Designing a nanobody against a Nocardioidaceae N-acetyltransferase

A phenylalanine lies beside a pocket where strands meet a helix rich in aspartates. This is our site on the target, an N-acetyltransferase from Nocardioidaceae, and the starting nanobody reaches into it with its CDR3 loop. Every structure and outcome here is a model's prediction, plausible but untested by experiment.

Target sequence: MRLPATVATERLTLDLILPDEAARMVAATPDGRDPRWHPDYPRQDDRDAASMVKGSDAGAGWGPRHVTRTFDGLVFGSIGFFGPPAPADDGVDEAEIGYGLVADARGRGVATEAVRALLAQADALGVRVRASVLPDNAASIRVLAKCGFTELRGANEDGELVMARPLRSPG

Starting binder: QVQLVESGGGLVQPGGRLRLSCAASGFRVRFYARQWYRQSPGTERELVAAIRSGDGGADYGDSVKGRFTISRDNAKTTVYLEMNSLKPEDTATYYCSATRGWRAYWGRGTQVTVSS

The two are predicted to dock like this:
Amino acid sequence: MRLPATVATERLTLDLILPDEAARMVAATPDGRDPRWHPDYPRQDDRDAASMVKGSDAGAGWGPRHVTRTFDGLVFGSIGFFGPPAPADDGVDEAEIGYGLVADARGRGVATEAVRALLAQADALGVRVRASVLPDNAASIRVLAKCGFTELRGANEDGELVMARPLRSPG
Amino acid sequence: QVQLVESGGGLVQPGGRLRLSCAASGFRVRFYARQWYRQSPGTERELVAAIRSGDGGADYGDSVKGRFTISRDNAKTTVYLEMNSLKPEDTATYYCSATRGWRAYWGRGTQVTVSS
């Protein structure tokens, strides 16, 4: 299963983070900064997501992506999957989504827009999407609820609430 | 639930050494990236050392390269920071963290004081 290298939305461009850029994000040196990066990007979580990048095709498109404002190219967050789909206990292919935005980009529907775009890609391949979120992260829980993550699976062994978005019926 | 507990901090003379430990509860933490940060009063928290989740490679802050070593036990639940050639500038509260992509967990910290 393969996702496109670029996913576009009304306001956003979601480009896969490739190994050379991932290395610069992880290193976070002043000389390695891309001038398109928001001053607060990458956040530590974005750097850790970048450290997961494998291979030149970024896990067949299931890796992390920049959240970029299309009109001016400003990079202000990241979004993606923790890895390619794998069969869940019920045999359905499932992937875990994650995302984060710099603080001044929050509260503008950006996260919801980005998540919905990747959900559309997963839907086209019959992949169910889950997310894990700390119980006190009300903002992320609201985004996930808006995006249809209505299957509540309780807490995992790490204390994270696991929410999944049921697959839509074909047609 | 992931919980991180730092230990091994204390008072040491300049030129001395310490070994910090960060014990983690939670089975999945062995697949997480692990980091040490430090913070002195009136400063921002700074990265000291990290072990990446993927390839297990280590990264170090410029001020500690060659003096500090991060390592991980065989079970990958405990990480260590071997601190050699300590300087008064290394005085700080040292925190460990564990991250999985867009998620981070933090310990409560252990104090290291380097003073004559």

Numbering runs sequentially along each chain and follows no antibody scheme. Each design is made from, and compared with, the best so far, which we call the working design.

1. Is the G54A/A104T variant predicted to strengthen or weaken binding to the target? Result: Predicted to strengthen it greatly. In CDR3, alanine only grazes the target's D45, whereas threonine's hydroxyl hydrogen-bonds to it. In CDR2, A54 brushes the target's V26 and S51, where glycine made no steady contact. The binder's S53 also gains a hydrogen bond to the target's D48, though its R100 loses a salt bridge to the target's E96. Hydroxyls plausibly suit this acidic helix, but we cannot credit either replacement alone. Both enter the working design.

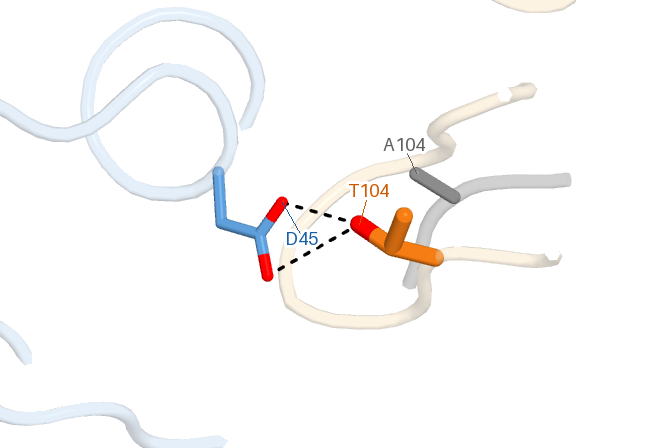
A104T beside the target's D45, with the old side chain gray, the new one orange and target residues blue, as in all the close-ups. Here and below, any dashes link polar atoms that lie close in one sampled model; a bond that most other predictions lack is treated as absent in the text.

2. How would binding shift if the binder took on G101M? Result: It would probably strengthen. This CDR3 position keeps its backbone hydrogen bond to the target's D48, and the new side chain nestles against the target's A49, M52 and F82. Flexible, nonpolar methionine seems to fill space that glycine leaves empty. The working design takes on M101.

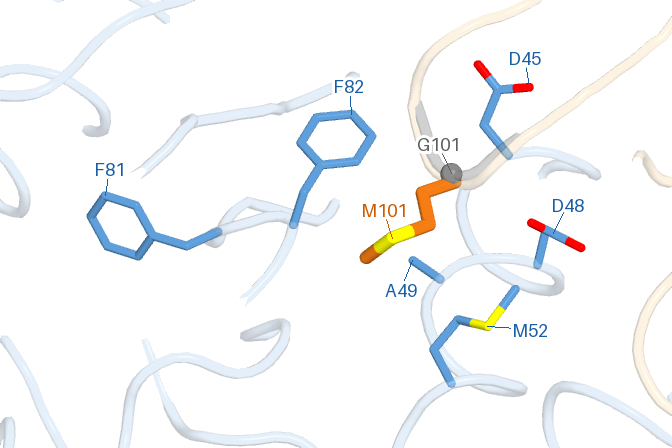
G101M among the target's D48, A49, M52 and F82.

3. Suppose we swap in D59S/M101I. Would that be an upgrade for binding? Result: No, a large predicted downgrade, with no reliable placement on the target. Serine cannot form the salt bridge from CDR2's D59 to the target's R47, and isoleucine, branching near the backbone, may fit poorly where methionine lies. Either could be responsible.

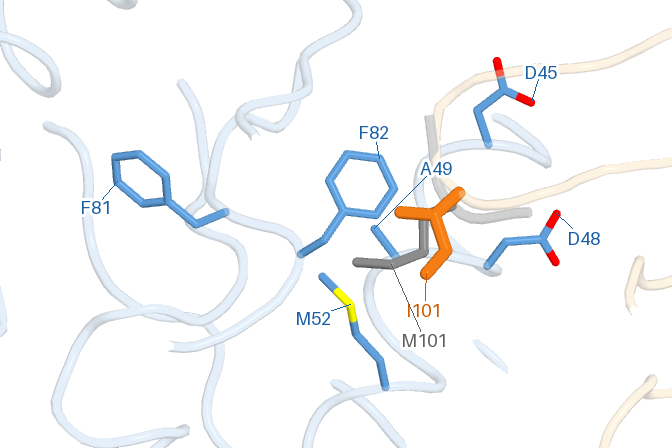
M101I near the target's A49, M52 and F82.

4. Does the V29F/G57S/R100Y variant hold the target more tightly? Result: Seemingly not; its predicted grip loosens greatly. Binder positions 29 in CDR1 and 57 in CDR2 make no steady contact before or after. In CDR3, arginine skims the target's D48 and F82, and tyrosine only F82. The binder's S53 loses its hydrogen bond to D48. Removing a positive charge near an acidic surface may hurt, but the contacts explain little of so large a drop.

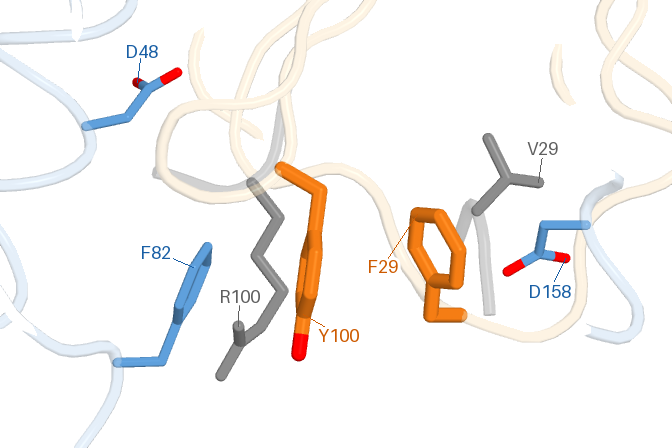
R100Y and V29F with the target's D48, F82 and D158.

5. Is D59N predicted to strengthen or weaken binding? Result: Predicted to weaken it. Asparagine has nearly the shape of aspartate but no charge, and the salt bridge to the target's R47 gives way to glancing contact with R47 and Q44. Because this replacement comes alone, it is our cleanest evidence that the negative charge matters.

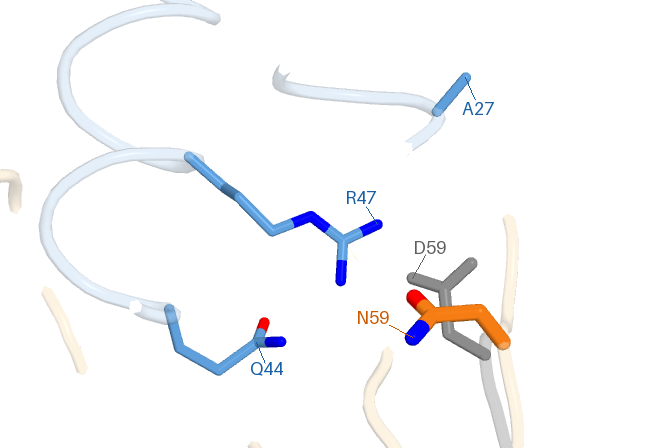
D59N beside the target's A27, Q44 and R47.

6. How would binding shift with M101V/T104M/Y105N? Result: It would likely weaken sharply; the model cannot settle on a pose. All three replacements fall in CDR3. Valine lacks methionine's reach, M104 lacks the hydroxyl that bonds to the target's D45, and N105 gives up a ring that rests on the target's L134, D158 and E160 and hydrogen-bonds to E160. We cannot divide the blame.

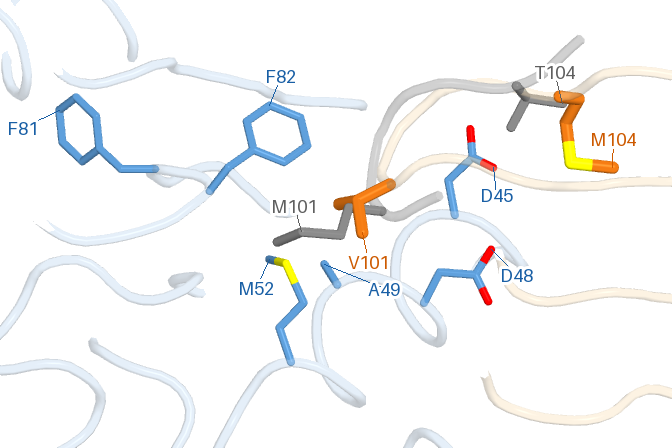
M101V and T104M near the target's D45, D48, M52 and F82.

7. Suppose we swap in R34M. Would that be an upgrade? Result: No, a large predicted downgrade. Neither side chain at this CDR1 position steadily touches the target, so direct contacts offer no explanation. Yet hydrogen bonds disappear from the binder's Q1 and S53 to the target's E157 and D48, respectively. Perhaps the arginine supports the shape of the binder's loops.

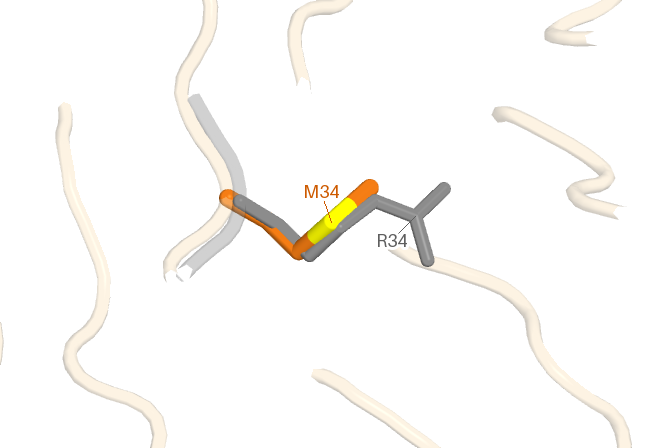
R34M, with no target residue close enough to be drawn.

8. Does D59S/T99Q hold the target more tightly? Result: Seemingly not; its modelled grip is much looser. In CDR3, threonine rests against the target's D45 and D48, while the longer glutamine lies against Q44 and D45 and hydrogen-bonds to D45. Meanwhile, the binder's S59 loses the bridge to the target's R47, and its S53 lets go of D48. A new hydrogen bond need not make up for what is lost elsewhere.

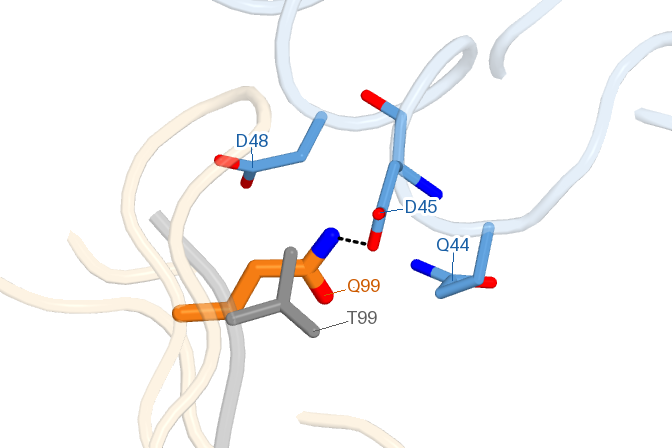
T99Q beside the target's Q44, D45 and D48.

9. Is S53G/T99S/R103V predicted to strengthen or weaken binding? Result: Predicted to weaken it greatly. Glycine removes CDR2's hydrogen bond to the target's D48, and S99 keeps contact with D48 but not D45. In CDR3, R103 lies against the target's F82 and forms salt bridges with E96 and E160; valine only grazes F82 and E160. The binder's R100 takes over both bridges, which suggests that these glutamates attract a positive partner, but it does not rescue the design.

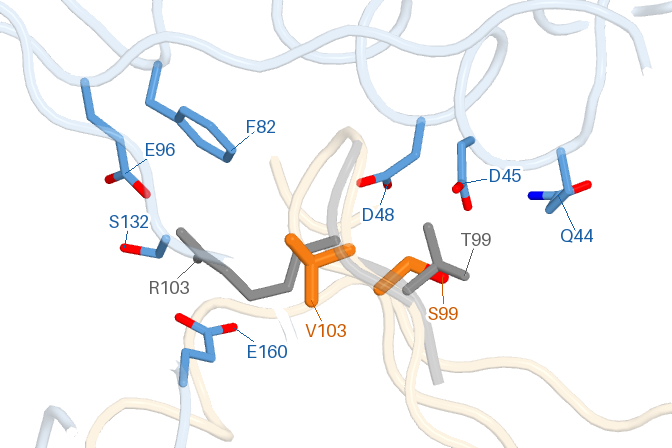
R103V and T99S with the target's D45, D48, F82, E96 and E160.

10. How would binding shift if the binder took on W102Y? Result: It would likely weaken drastically, with no dependable pose. This CDR3 tryptophan sits in the pocket, against the target's A49, P64, I79 through F82, G98 and Y99, and hydrogen-bonds to S78. Tyrosine is also aromatic, but its smaller ring probably cannot reproduce that fit and that bond together.

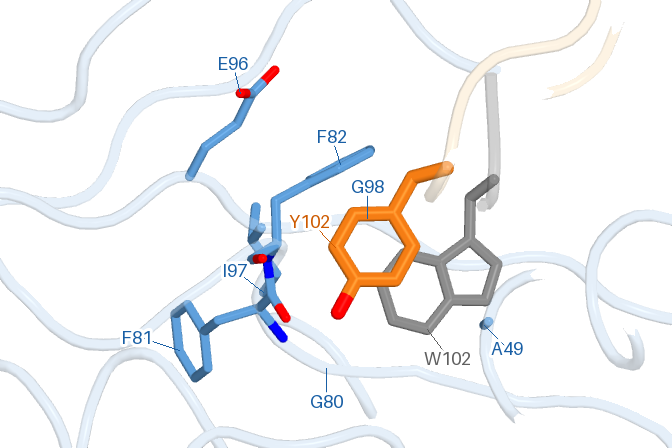
W102Y, overlaid on the working design's pose, among the target's A49, G80, F82 and G98.

11. Suppose we swap in Y32F/M101Y/R103H. Would that be an upgrade? Result: No, a steep predicted downgrade, and the placement becomes uncertain. Phenylalanine lacks the hydroxyl through which CDR1's Y32 bonds to the target's D158. Tyrosine may be too bulky for methionine's niche, and short, mostly neutral histidine is a poor substitute for arginine beside the target's E96 and E160. Any of these could contribute.

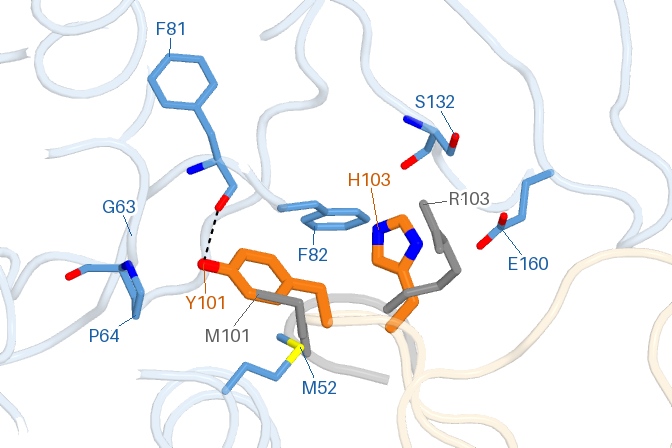
M101Y and R103H near the target's M52, F81, F82 and E160.

12. Does R52K/D59G hold the target more tightly? Result: Seemingly not; its predicted grip slackens greatly. In CDR2, R52 sits close to the target's R47, positive against positive, while lysine makes no steady contact. But glycine also gives up D59's salt bridge to R47, so any relief from repulsion may be masked.

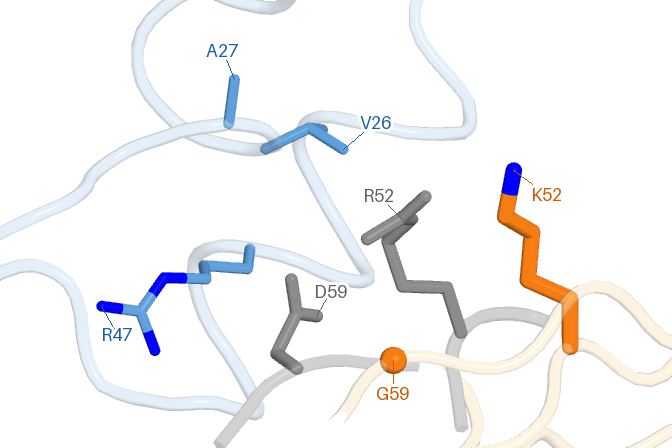
R52K and D59G near the target's V26, A27 and R47.

13. Is M101R predicted to strengthen or weaken binding? Result: Predicted to weaken it severely, leaving no trustworthy pose. Arginine is long and flexible too, but it brings a charge to a position whose side chain lies against the target's nonpolar A49, M52 and F82. The niche appears to need the right chemistry as well as reach.

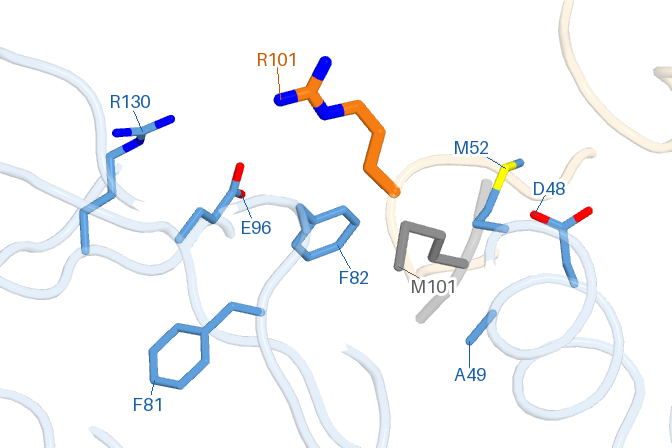
M101R, overlaid on the working design's pose, near the target's D48, A49, M52 and F82.

14. How would binding shift with A33S/R52F/G57S? Result: It would probably strengthen. The binder's F52 lies against the target's V26, R47 and S51, exchanging a meeting of like charges for a ring that can rest along an arginine. In CDR1, S33 hydrogen-bonds to the target's D48, which alanine only brushed, while the binder's S53 gives up its own bond there. Position 57 still makes no steady contact. All three replacements enter the working design, though their shares in the gain are unknown.

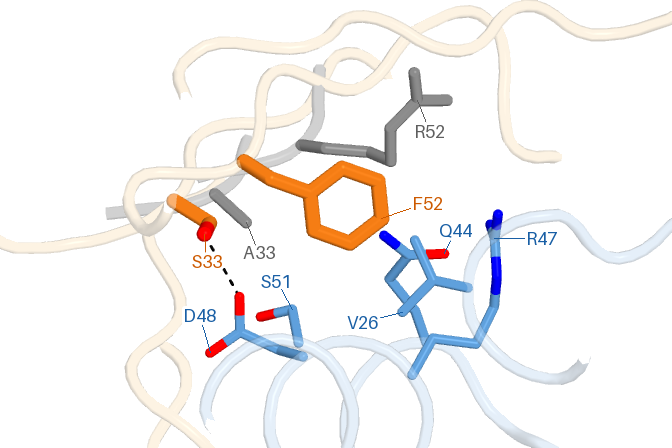
R52F and A33S beside the target's V26, R47, D48 and S51.

15. Suppose we now swap in F52N. Would that be an upgrade? Result: No, a large predicted downgrade. Small, polar asparagine only skims the target's V26, R47 and S51, and the binder's A54 loses its close contact with S51. Asparagine is uncharged too, so phenylalanine apparently offers more than freedom from repulsion: its broad nonpolar face seems to count.

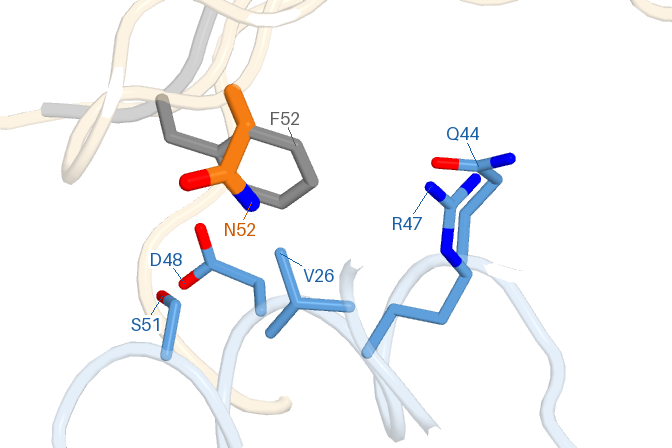
F52N beside the target's V26, R47 and S51.

16. Does M101N/R103K hold the target more tightly? Result: Seemingly not; its predicted grip is far weaker, and no pose is convincing. Asparagine puts a short polar group into methionine's nonpolar niche. Lysine keeps the charge of R103 but lacks the broad, flat tip that may help it span the target's E96 and E160. The pairing prevents us from judging lysine alone.

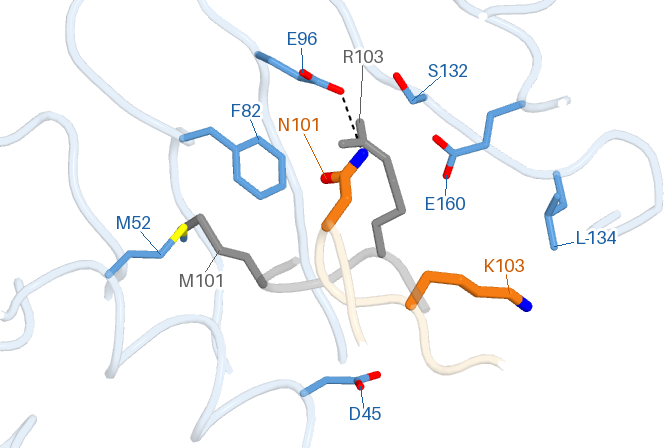
M101N and R103K near the target's M52, F82, E96 and E160.

17. Is W102K predicted to strengthen or weaken binding? Result: Predicted to weaken it greatly, without a credible placement. A thin, charged chain replaces the ring system that lies against the target's P64, G80, F82 and G98. Together with the tyrosine result, this suggests that the pocket needs tryptophan's particular size and shape.

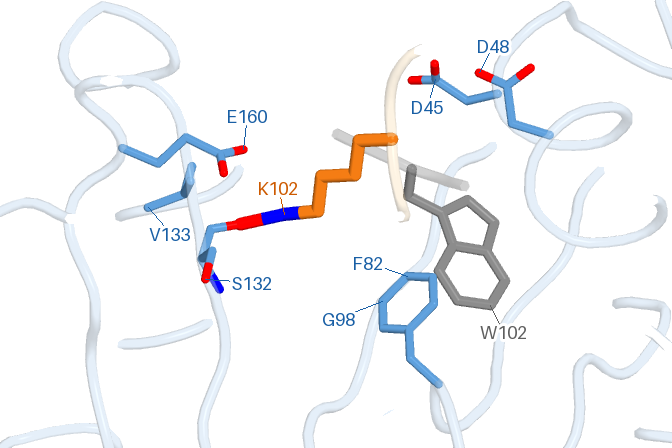
W102K near the target's D45, D48, F82 and G98.

18. How would binding shift if the binder took on R28S? Result: It would probably stay about the same. In CDR1, R28 forms a salt bridge with the target's D158, which serine merely brushes. Unlike the bridge from the binder's D59, this one appears dispensable, perhaps because water competes for charges on a target loop. The working design keeps R28.

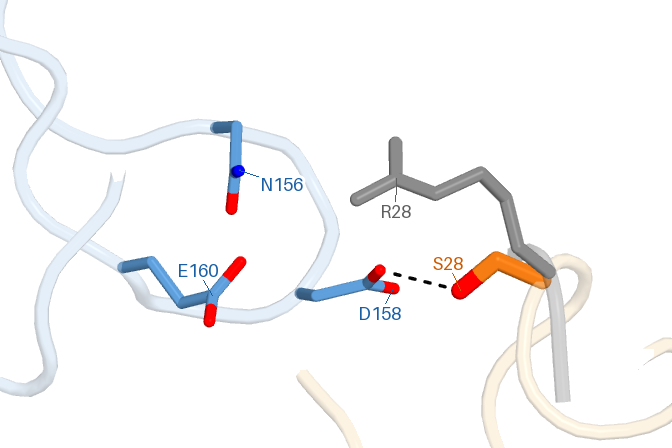
R28S near the target's N156, D158 and E160.

The best design overall is design 14, which carries A33S/R52F/G54A/G57S/G101M/A104T. It is predicted to bind far better than the starting nanobody, with a confidently modelled interface.

Final binder: QVQLVESGGGLVQPGGRLRLSCAASGFRVRFYSRQWYRQSPGTERELVAAIFSADGSADYGDSVKGRFTISRDNAKTTVYLEMNSLKPEDTATYYCSATRMWRTYWGRGTQVTVSS

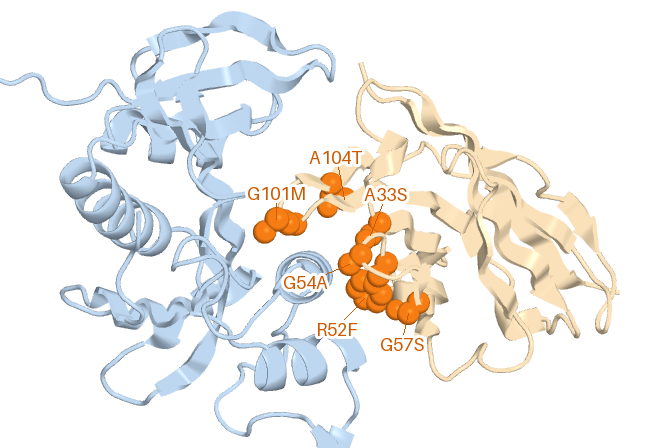
The whole final complex, with the target pale blue, the binder pale orange and the side chains that differ from the start as orange spheres.

So what does this target want? The predictions favor a CDR3 anchored by tryptophan at binder position 102, with flexible, nonpolar methionine at 101 against the target's A49, M52 and F82. In CDR2, they favor a phenylalanine ring at 52 and a negative charge at 59, both meeting the target's R47. Single replacements support each of these choices.

With less certainty, since the evidence comes from combined replacements, they favor small hydroxyl side chains at binder positions 33, 99 and 104 along the target's D45 and D48, arginine at 103 for the target's E96 and E160, and tyrosine at 105 beside E160.

They argue against tyrosine or lysine at binder position 102, a positive charge at 101, asparagine at 52 and a neutral residue at 59. They also favor leaving the binder's R34 in place, although it makes no steady contact with the target, while its R28 can give way to serine at little predicted cost.